Substitutions in a nanobody against galectin-3-binding protein B

The target, from galectin-3-binding protein B of Holothuria leucospilota: MTVEDVRLTDGFSNSSASGRVEVLFNREWGTVCNQGWDLVDANVVCRQLGYPAAIVTYRNSLFGEGSGLIWLTNVNCNGNELSLSECQHTKFAQPSCSHQQDVGVLCGGKNLLALPSIRASFLKVF

The starting binder, a nanobody (VHH) of 114 residues: QVQLQESGGGLVQAGGSLRLSCAASGSTLIGKVVGWYRQAPGKQREFVAISYLEEAYYAGSVKGRFTISRDNAKNTVYLQMNSLEPEDTAVYYCNVHEGDDEYWGQGTQVTVSA

Folding the sequences together gives this model.
Amino acid sequence: MTVEDVRLTDGFSNSSASGRVEVLFNREWGTVCNQGWDLVDANVVCRQLGYPAAIVTYRNSLFGEGSGLIWLTNVNCNGNELSLSECQHTKFAQPSCSHQQDVGVLCGGKNLLALPSIRASFLKVF
Amino acid sequence: QVQLQESGGGLVQAGGSLRLSCAASGSTLIGKVVGWYRQAPGKQREFVAISYLEEAYYAGSVKGRFTISRDNAKNTVYLQMNSLEPEDTAVYYCNVHEGDDEYWGQGTQVTVSA
């Protein structure tokens, strides 16, 4: 079973480029724990969503505590992955993490001259 | 290392205004994410406003009443607070992000009386 999709939730009111990082796994949205989380991991998320990079990452549930399961912990991206699913990580973080540890990001502005890319979830189907 | 010093807090009656300042030293604020957060007694610290480049972002509870701004020549960020309400009473903190590092000031008390 692999991470199927990623989204940002409850971000700043005038920006879709920010929010709590949530991942679709086992057909359910859940959150990512701050253990091991750093800006390199945030960069992969932002690029997967079509932004050039992460500007800031938050480790303290700045965008509110999510609901449901905490799917991932110890995310350890190298920095060149196409999606969060390609990074090393531990699934089923609930026993060792709480939603007070839910991570969030603020992604950089999109390149105004770039065309929209194929969504990561569409590529995963193939 | 960035050092941050907030000032401008105080006592004000509801409907009044205050302007908070956050002076930075040790590094420039240019190109960095600078923000204001607040913590009321017994509550978690909450987001108020963030400035990055030419963009500003606000919590819903303060949008339209508060304005974040910068003076790069003075290496200082401001929070103009208008139409203050008792619910705005809190310690206000300035924050700067530089890569994975974040820096906090010591805070300035704002008290809004009815």

Both chains are numbered sequentially, without an antibody scheme. The site centers on a target strand running from Ile55 to Tyr58, which all three binder CDRs touch. Nearby, CDR3 reaches target Asp38, Leu39 and Arg59. CDR2 and framework Phe47 meet the target loop carrying Phe12, while framework Tyr37 rests on target Leu62.

All structures and binding effects described here come from prediction, and none is measured. Each design is built on the template, meaning the best binder so far, and compared with it. Substitutions always refer to the binder.

The first design carries G99F in CDR3, where the glycine only grazes target Leu39. With G99F in place, the binder is predicted to roughly match the template, which is kept. The new ring packs against Leu39, so this added hydrophobic contact is not enough to help.

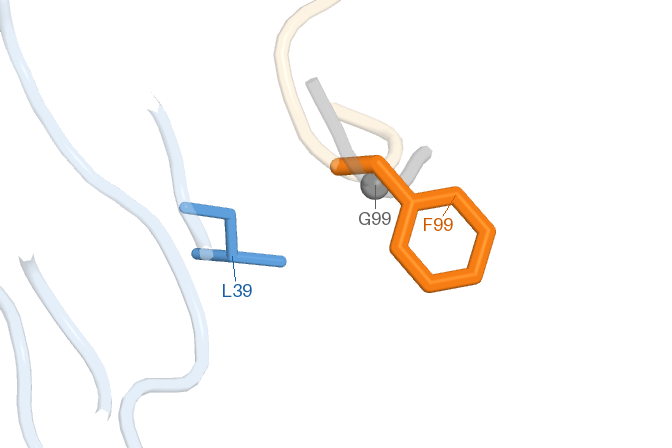
G99F beside target Leu39, with the old residue in gray, the new in orange and the target in blue. Here and below, any dashes link polar atoms that lie close in one sampled model; only those that persist from model to model count as bonds in the text.

Y57F removes the hydroxyl from a CDR2 tyrosine that lies against target Phe12, Asn14 and Ser15. The variant is modelled as neither stronger nor weaker than the template and is set aside. Phe57 has no lasting target contact, which suggests that the tyrosine's contacts are worth little in this pose.

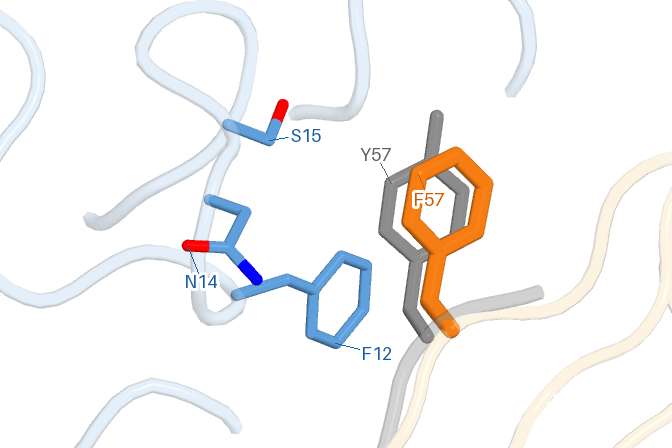
Y57F with target Phe12, Asn14 and Ser15.

D100T replaces a CDR3 aspartate that touches target Asp38 and Leu39, hydrogen-bonds to the Leu39 backbone and forms a salt bridge with Arg59. The substitution tends to leave predicted binding alone, and the template stays. Threonine keeps the Leu39 bond and rests on Arg59 without the charge pairing. New hydrogen bonds join binder Tyr58 to target Ser13, and binder His97 and Gly99 to target Thr57, perhaps offsetting the lost bridge.

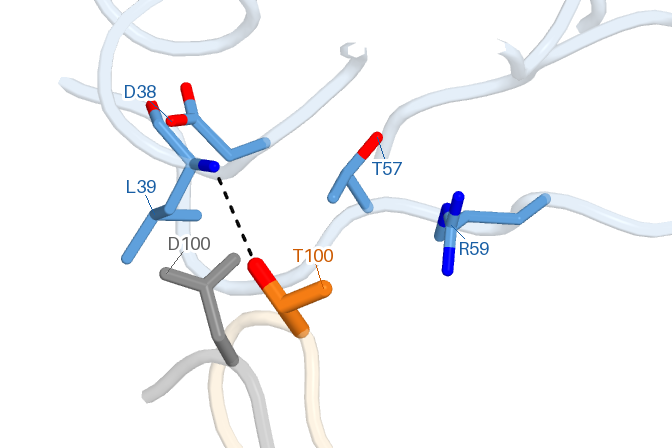
D100T among target Asp38, Leu39, Thr57 and Arg59.

E55D shortens an acidic CDR2 side chain that has no stable contact with the target. Once it is introduced, the computed interaction persists essentially unaltered, and the template keeps Glu55. The aspartate carries the same charge and likewise finds no partner.

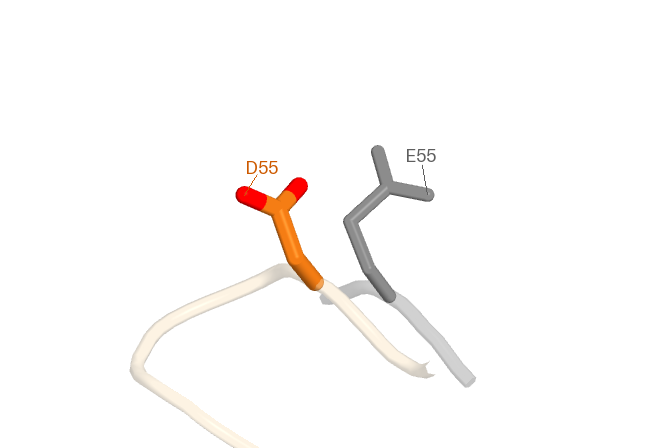
E55D, with no target residue near enough to draw.

Y52M/H97F/D100H changes binder Tyr52, which sits on target Ile55, His97, which sits on target Val56 and Tyr58, and the salt-bridging Asp100. Predicted association is disfavored relative to the template, so the design is dropped. It has no reliable pose, and the loss cannot be traced to any one contact or substitution.

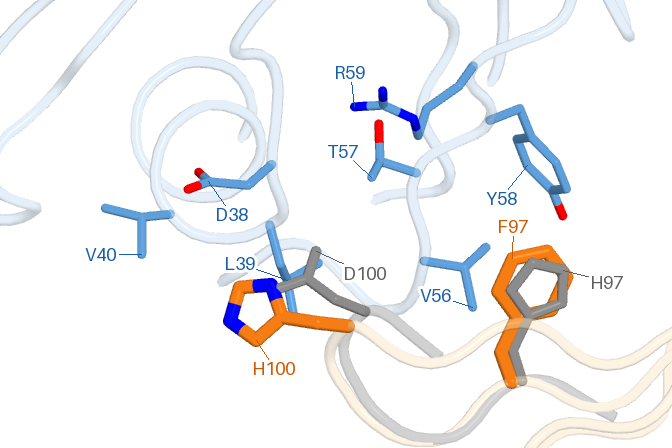
D100H and H97F with target residues including Leu39, Val56, Tyr58 and Arg59.

H97A trims the CDR3 histidine lying on target Val56 and Tyr58 to a methyl group. It raises predicted affinity greatly, and this design becomes the template. Ala97 touches the same two residues, but the pose shifts. The backbone of binder Gly99 now hydrogen-bonds to the backbones of target Ile55 and Thr57, and that of binder Asp100 bonds to target Arg59. The imidazole ring probably holds CDR3 away from the target strand, whereas alanine lets the main chains pair.

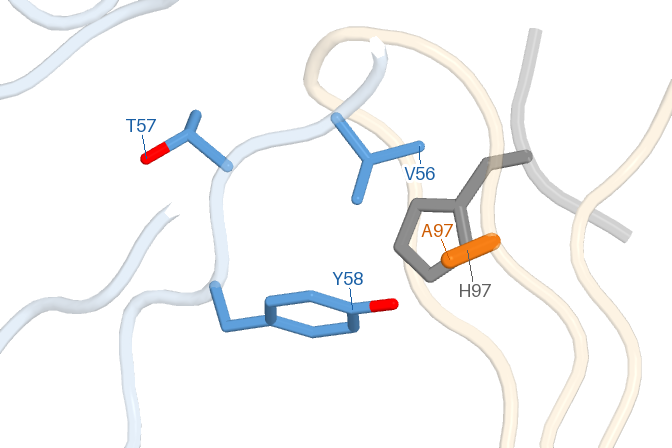
H97A against target Val56, Thr57 and Tyr58.

I50L/Y58L/G99L alters binder Ile50, which packs against target Phe12, binder Tyr58, which brushes the same ring, and the newly paired Gly99. With these in place, the binder is predicted to underperform the template by a wide margin and is not kept. Leu50 still meets Phe12, and Leu58 grazes target Ser13. Leu99 keeps both backbone bonds and adds contact with target Leu39, while binder Asp100 stops packing against target Arg59. This design alone cannot divide the loss among its substitutions.

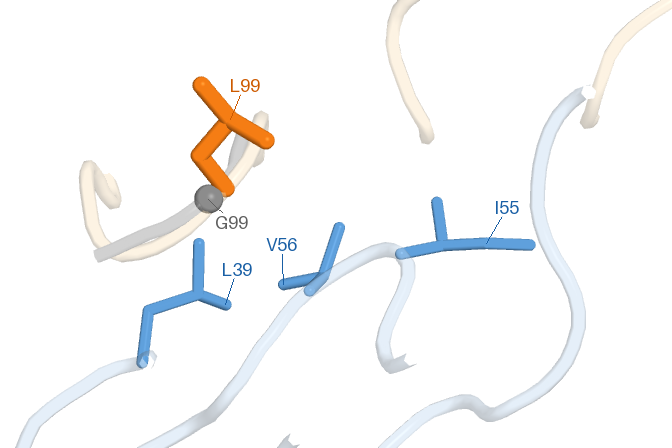
G99L, one of the three substitutions, with target Leu39, Ile55 and Val56.

V33L/G99T/D100N enlarges the CDR1 valine that touches target Val56 and Leu106, gives the strand-pairing Gly99 a branched side chain, and removes the charge facing target Arg59. The variant is modelled as a much weaker binder and is discarded. No dependable pose emerges, so crowding along the target strand is only a possible explanation.

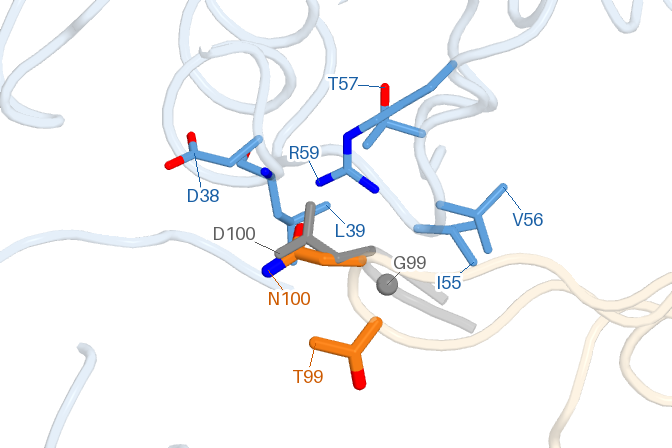
D100N and G99T, laid onto the earlier design's pose, near target Leu39, Ile55, Thr57 and Arg59.

Y52F/G99W/D100V changes binder Tyr52 on target Ile55, Gly99 on the strand backbone and Asp100 beside target Leu39 and Arg59. The combination worsens predicted binding sharply, and the template stands. Again the pose is too uncertain to read. Like the previous two designs, this one replaces Gly99, which casts suspicion on that position without isolating it.

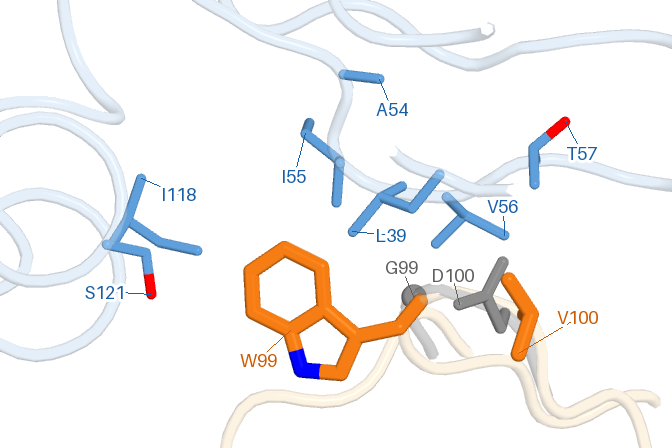
G99W and D100V with target residues including Leu39, Ile55, Val56 and Thr57.

D100S changes only the aspartate, which in this template contacts target Asp38, hydrogen-bonds to Leu39 and Arg59, and makes the salt bridge. Once serine is introduced, the computed interaction stays about as strong, and Asp100 is retained. Ser100 only skims target Asp38, Leu39, Thr57 and Arg59. Together with D100T, this suggests that the salt bridge adds little net energy, as is common when charges must shed water to pair.

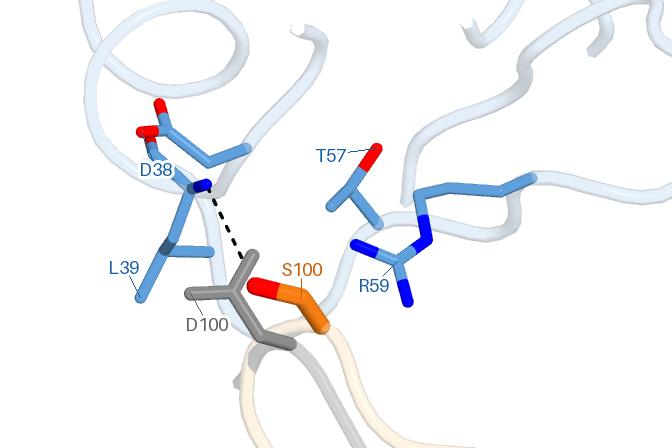
D100S among target Asp38, Leu39, Thr57 and Arg59.

N95D puts a charge at the base of CDR3, where the asparagine lightly touches target Tyr58 and Leu62. For this binder, modelled association is disfavored relative to the template, which keeps Asn95. Asp95 retains only a faint contact with target Tyr58. The contacts explain little, though a carboxylate may be poorly solvated beside these largely nonpolar side chains.

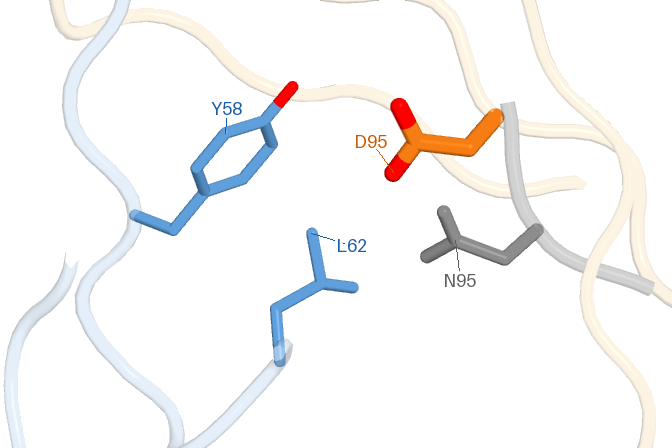
N95D near target Tyr58 and Leu62.

E98T replaces a CDR3 glutamate in marginal contact with target Ile55 and Val56. It leaves expected affinity about the same and is not carried forward. Threonine touches those residues just as lightly, so this side chain seems to matter little despite lying between binder Ala97 and Gly99.

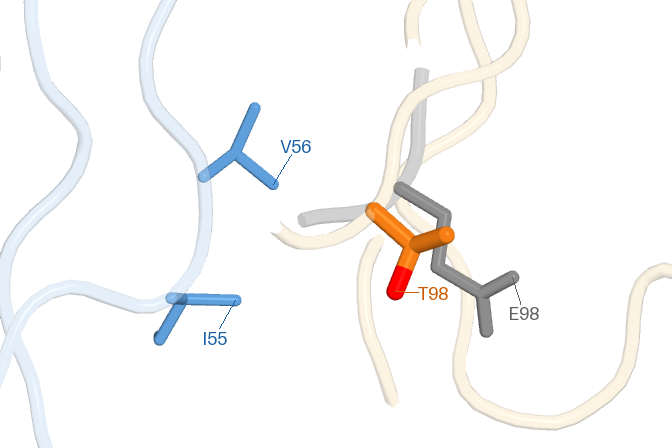
E98T beside target Ile55 and Val56.

N95L swaps the asparagine that grazes target Tyr58 and Leu62 for a hydrophobic residue of similar size. With N95L in place, the binder is predicted to fall far short of the template and is dropped. Leu95 packs against Leu62 and binder Glu102 gains a hydrogen bond to the target Arg59 backbone, but binder Ala97 loses its packing on target Tyr58. Leucine may disturb the seating of CDR3. Since aspartate also costs predicted affinity, the position appears to suit a neutral polar side chain.

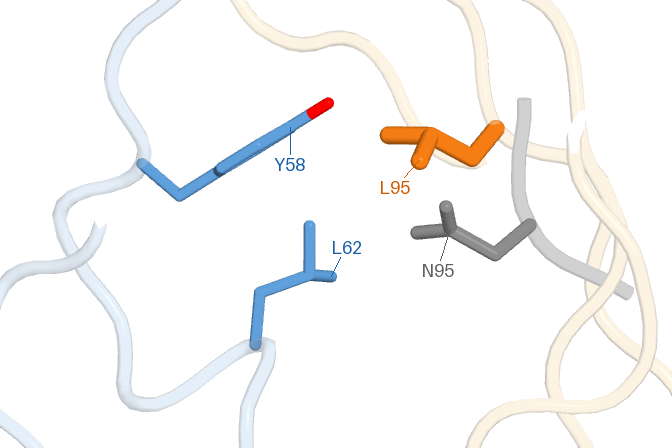
N95L near target Tyr58 and Leu62.

G99L now appears alone, at the glycine whose backbone pairs with target Ile55 and Thr57. The variant is computed to be the weaker binder, and Gly99 stays. Both backbone bonds survive and leucine adds packing on target Leu39, so the contacts do not explain the loss. The paired loop may need a geometry that glycine adopts most easily, which would also fit G99F being tolerated before the pairing exists. The drop is smaller than for I50L/Y58L/G99L, suggesting that the CDR2 changes add to the cost there.

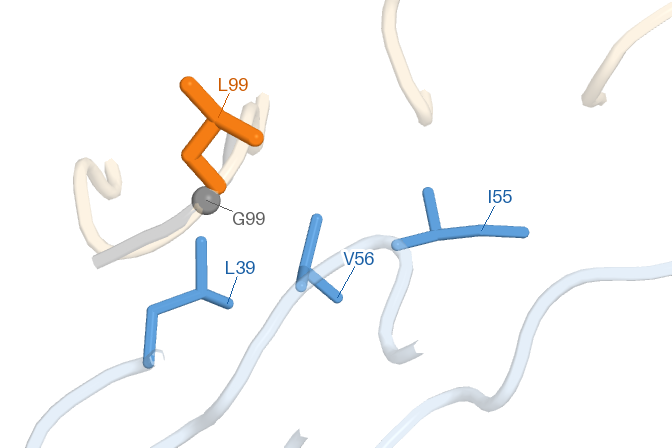
G99L with target Leu39, Ile55 and Val56.

Consider G99P, at the same strand-pairing glycine, which tends to worsen predicted binding and is not adopted. Pro99 contacts target Leu39 and keeps the bond to Thr57, but the bond to Ile55 disappears, as does the packing of binder Asp100 on target Arg59. Proline has no backbone NH to donate and restricts the chain's angles, and either could impair the pairing.

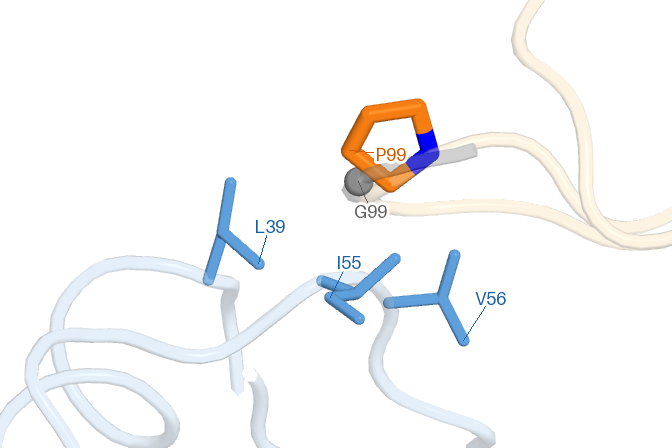
G99P with target Leu39, Ile55 and Val56.

I50T makes the CDR2 residue on target Phe12 smaller and more polar. Once it is introduced, the modelled interaction strengthens, and this design becomes the template. Thr50 still packs against Phe12, and no new contact accounts for the gain. Threonine keeps the beta branching of isoleucine with less bulk, which may let the target ring settle more comfortably.

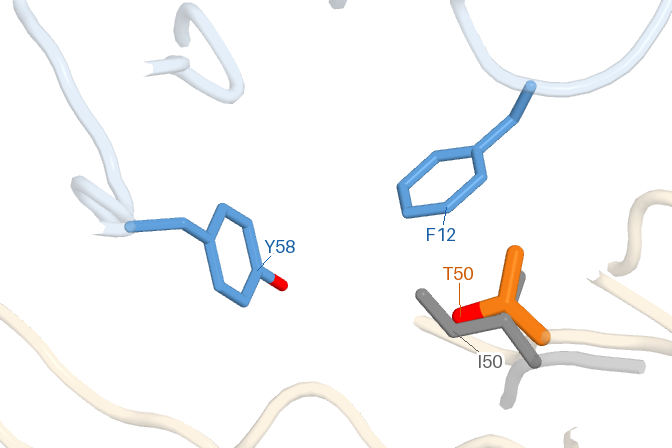
I50T with target Phe12 and Tyr58.

L53Y/A56I/Y57W enlarges three CDR2 residues. Binder Leu53 and Ala56 have no persistent target contact, while Tyr57 lies on target Phe12 and Ser13. Predicted association is favored over the template, which this design replaces. Tyr53 reaches target Pro116, Trp57 adds target Leu106 to the tyrosine's contacts, and the backbone of binder Tyr58 hydrogen-bonds to Ser13. Ile56 finds no steady partner. Broader aromatic packing is a plausible cause, although the gain belongs to the three substitutions together.

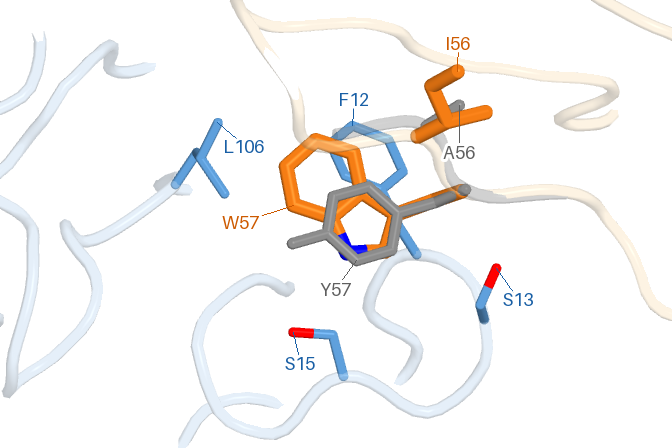
Y57W and A56I, with the old binder laid onto the new pose, near target Phe12, Ser13, Ser15 and Leu106.

Y53F takes the hydroxyl off the tyrosine that now rests on target Pro116. It keeps predicted affinity roughly unchanged, and the template retains Tyr53. Phe53 makes no stable target contact, which suggests that the Pro116 contact is not the main source of the preceding gain.

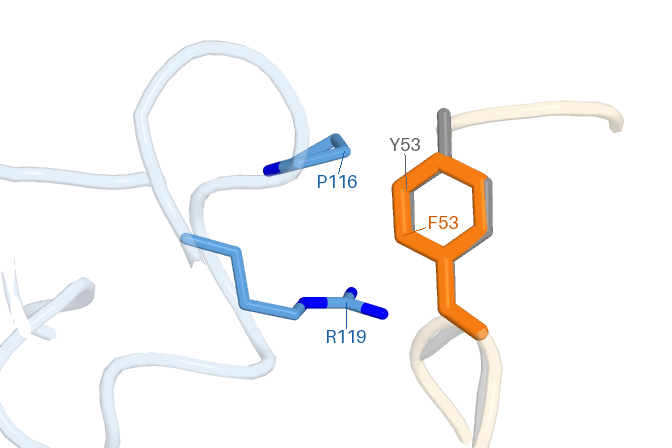
Y53F with target Pro116 and Arg119.

The best design overall carries I50T/L53Y/A56I/Y57W/H97A. Its interface is modelled with confidence, and it is predicted to bind far better than the starting nanobody.

Its sequence: QVQLQESGGGLVQAGGSLRLSCAASGSTLIGKVVGWYRQAPGKQREFVATSYYEEIWYAGSVKGRFTISRDNAKNTVYLQMNSLEPEDTAVYYCNVAEGDDEYWGQGTQVTVSA

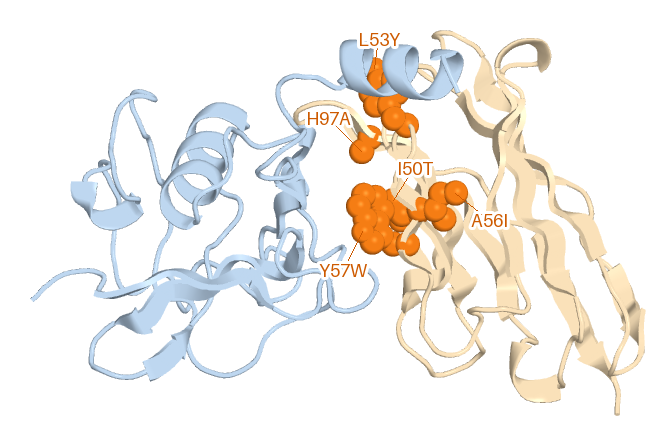
The whole final complex, with the target in pale blue, the binder in pale orange and the side chains that differ from the start as orange spheres.

Against this target, the predictions chiefly favor a CDR3 that lies close enough to pair its backbone with target Ile55 and Thr57. That calls for a small side chain at binder position 97, here alanine on target Val56 and Tyr58, along with glycine at 99 and a neutral polar asparagine at 95. Around target Phe12, they favor a compact threonine at binder position 50 and, as part of a group with Tyr53 and Ile56, a tryptophan at 57 that extends to target Leu106.

The surrounding contacts are mostly hydrophobic: binder Val33 on target Val56 and Leu106, Phe47 on target Phe12, Tyr52 on target Ile55, and Tyr37 and Trp104 on target Leu62. None of these is varied alone, so their individual worth is unknown. Binder positions 55, 98 and 100 tolerate the single polar substitutions tried, even when the salt bridge to target Arg59 is lost.

The predictions argue against bulk at binder position 97, leucine or proline at 99 once the backbones pair, and an acidic or hydrophobic residue at 95. Extra packing on target Leu39 or Leu62 from positions 99 and 95 brings no computed gain, and preserving the close fit of CDR3 appears to matter more.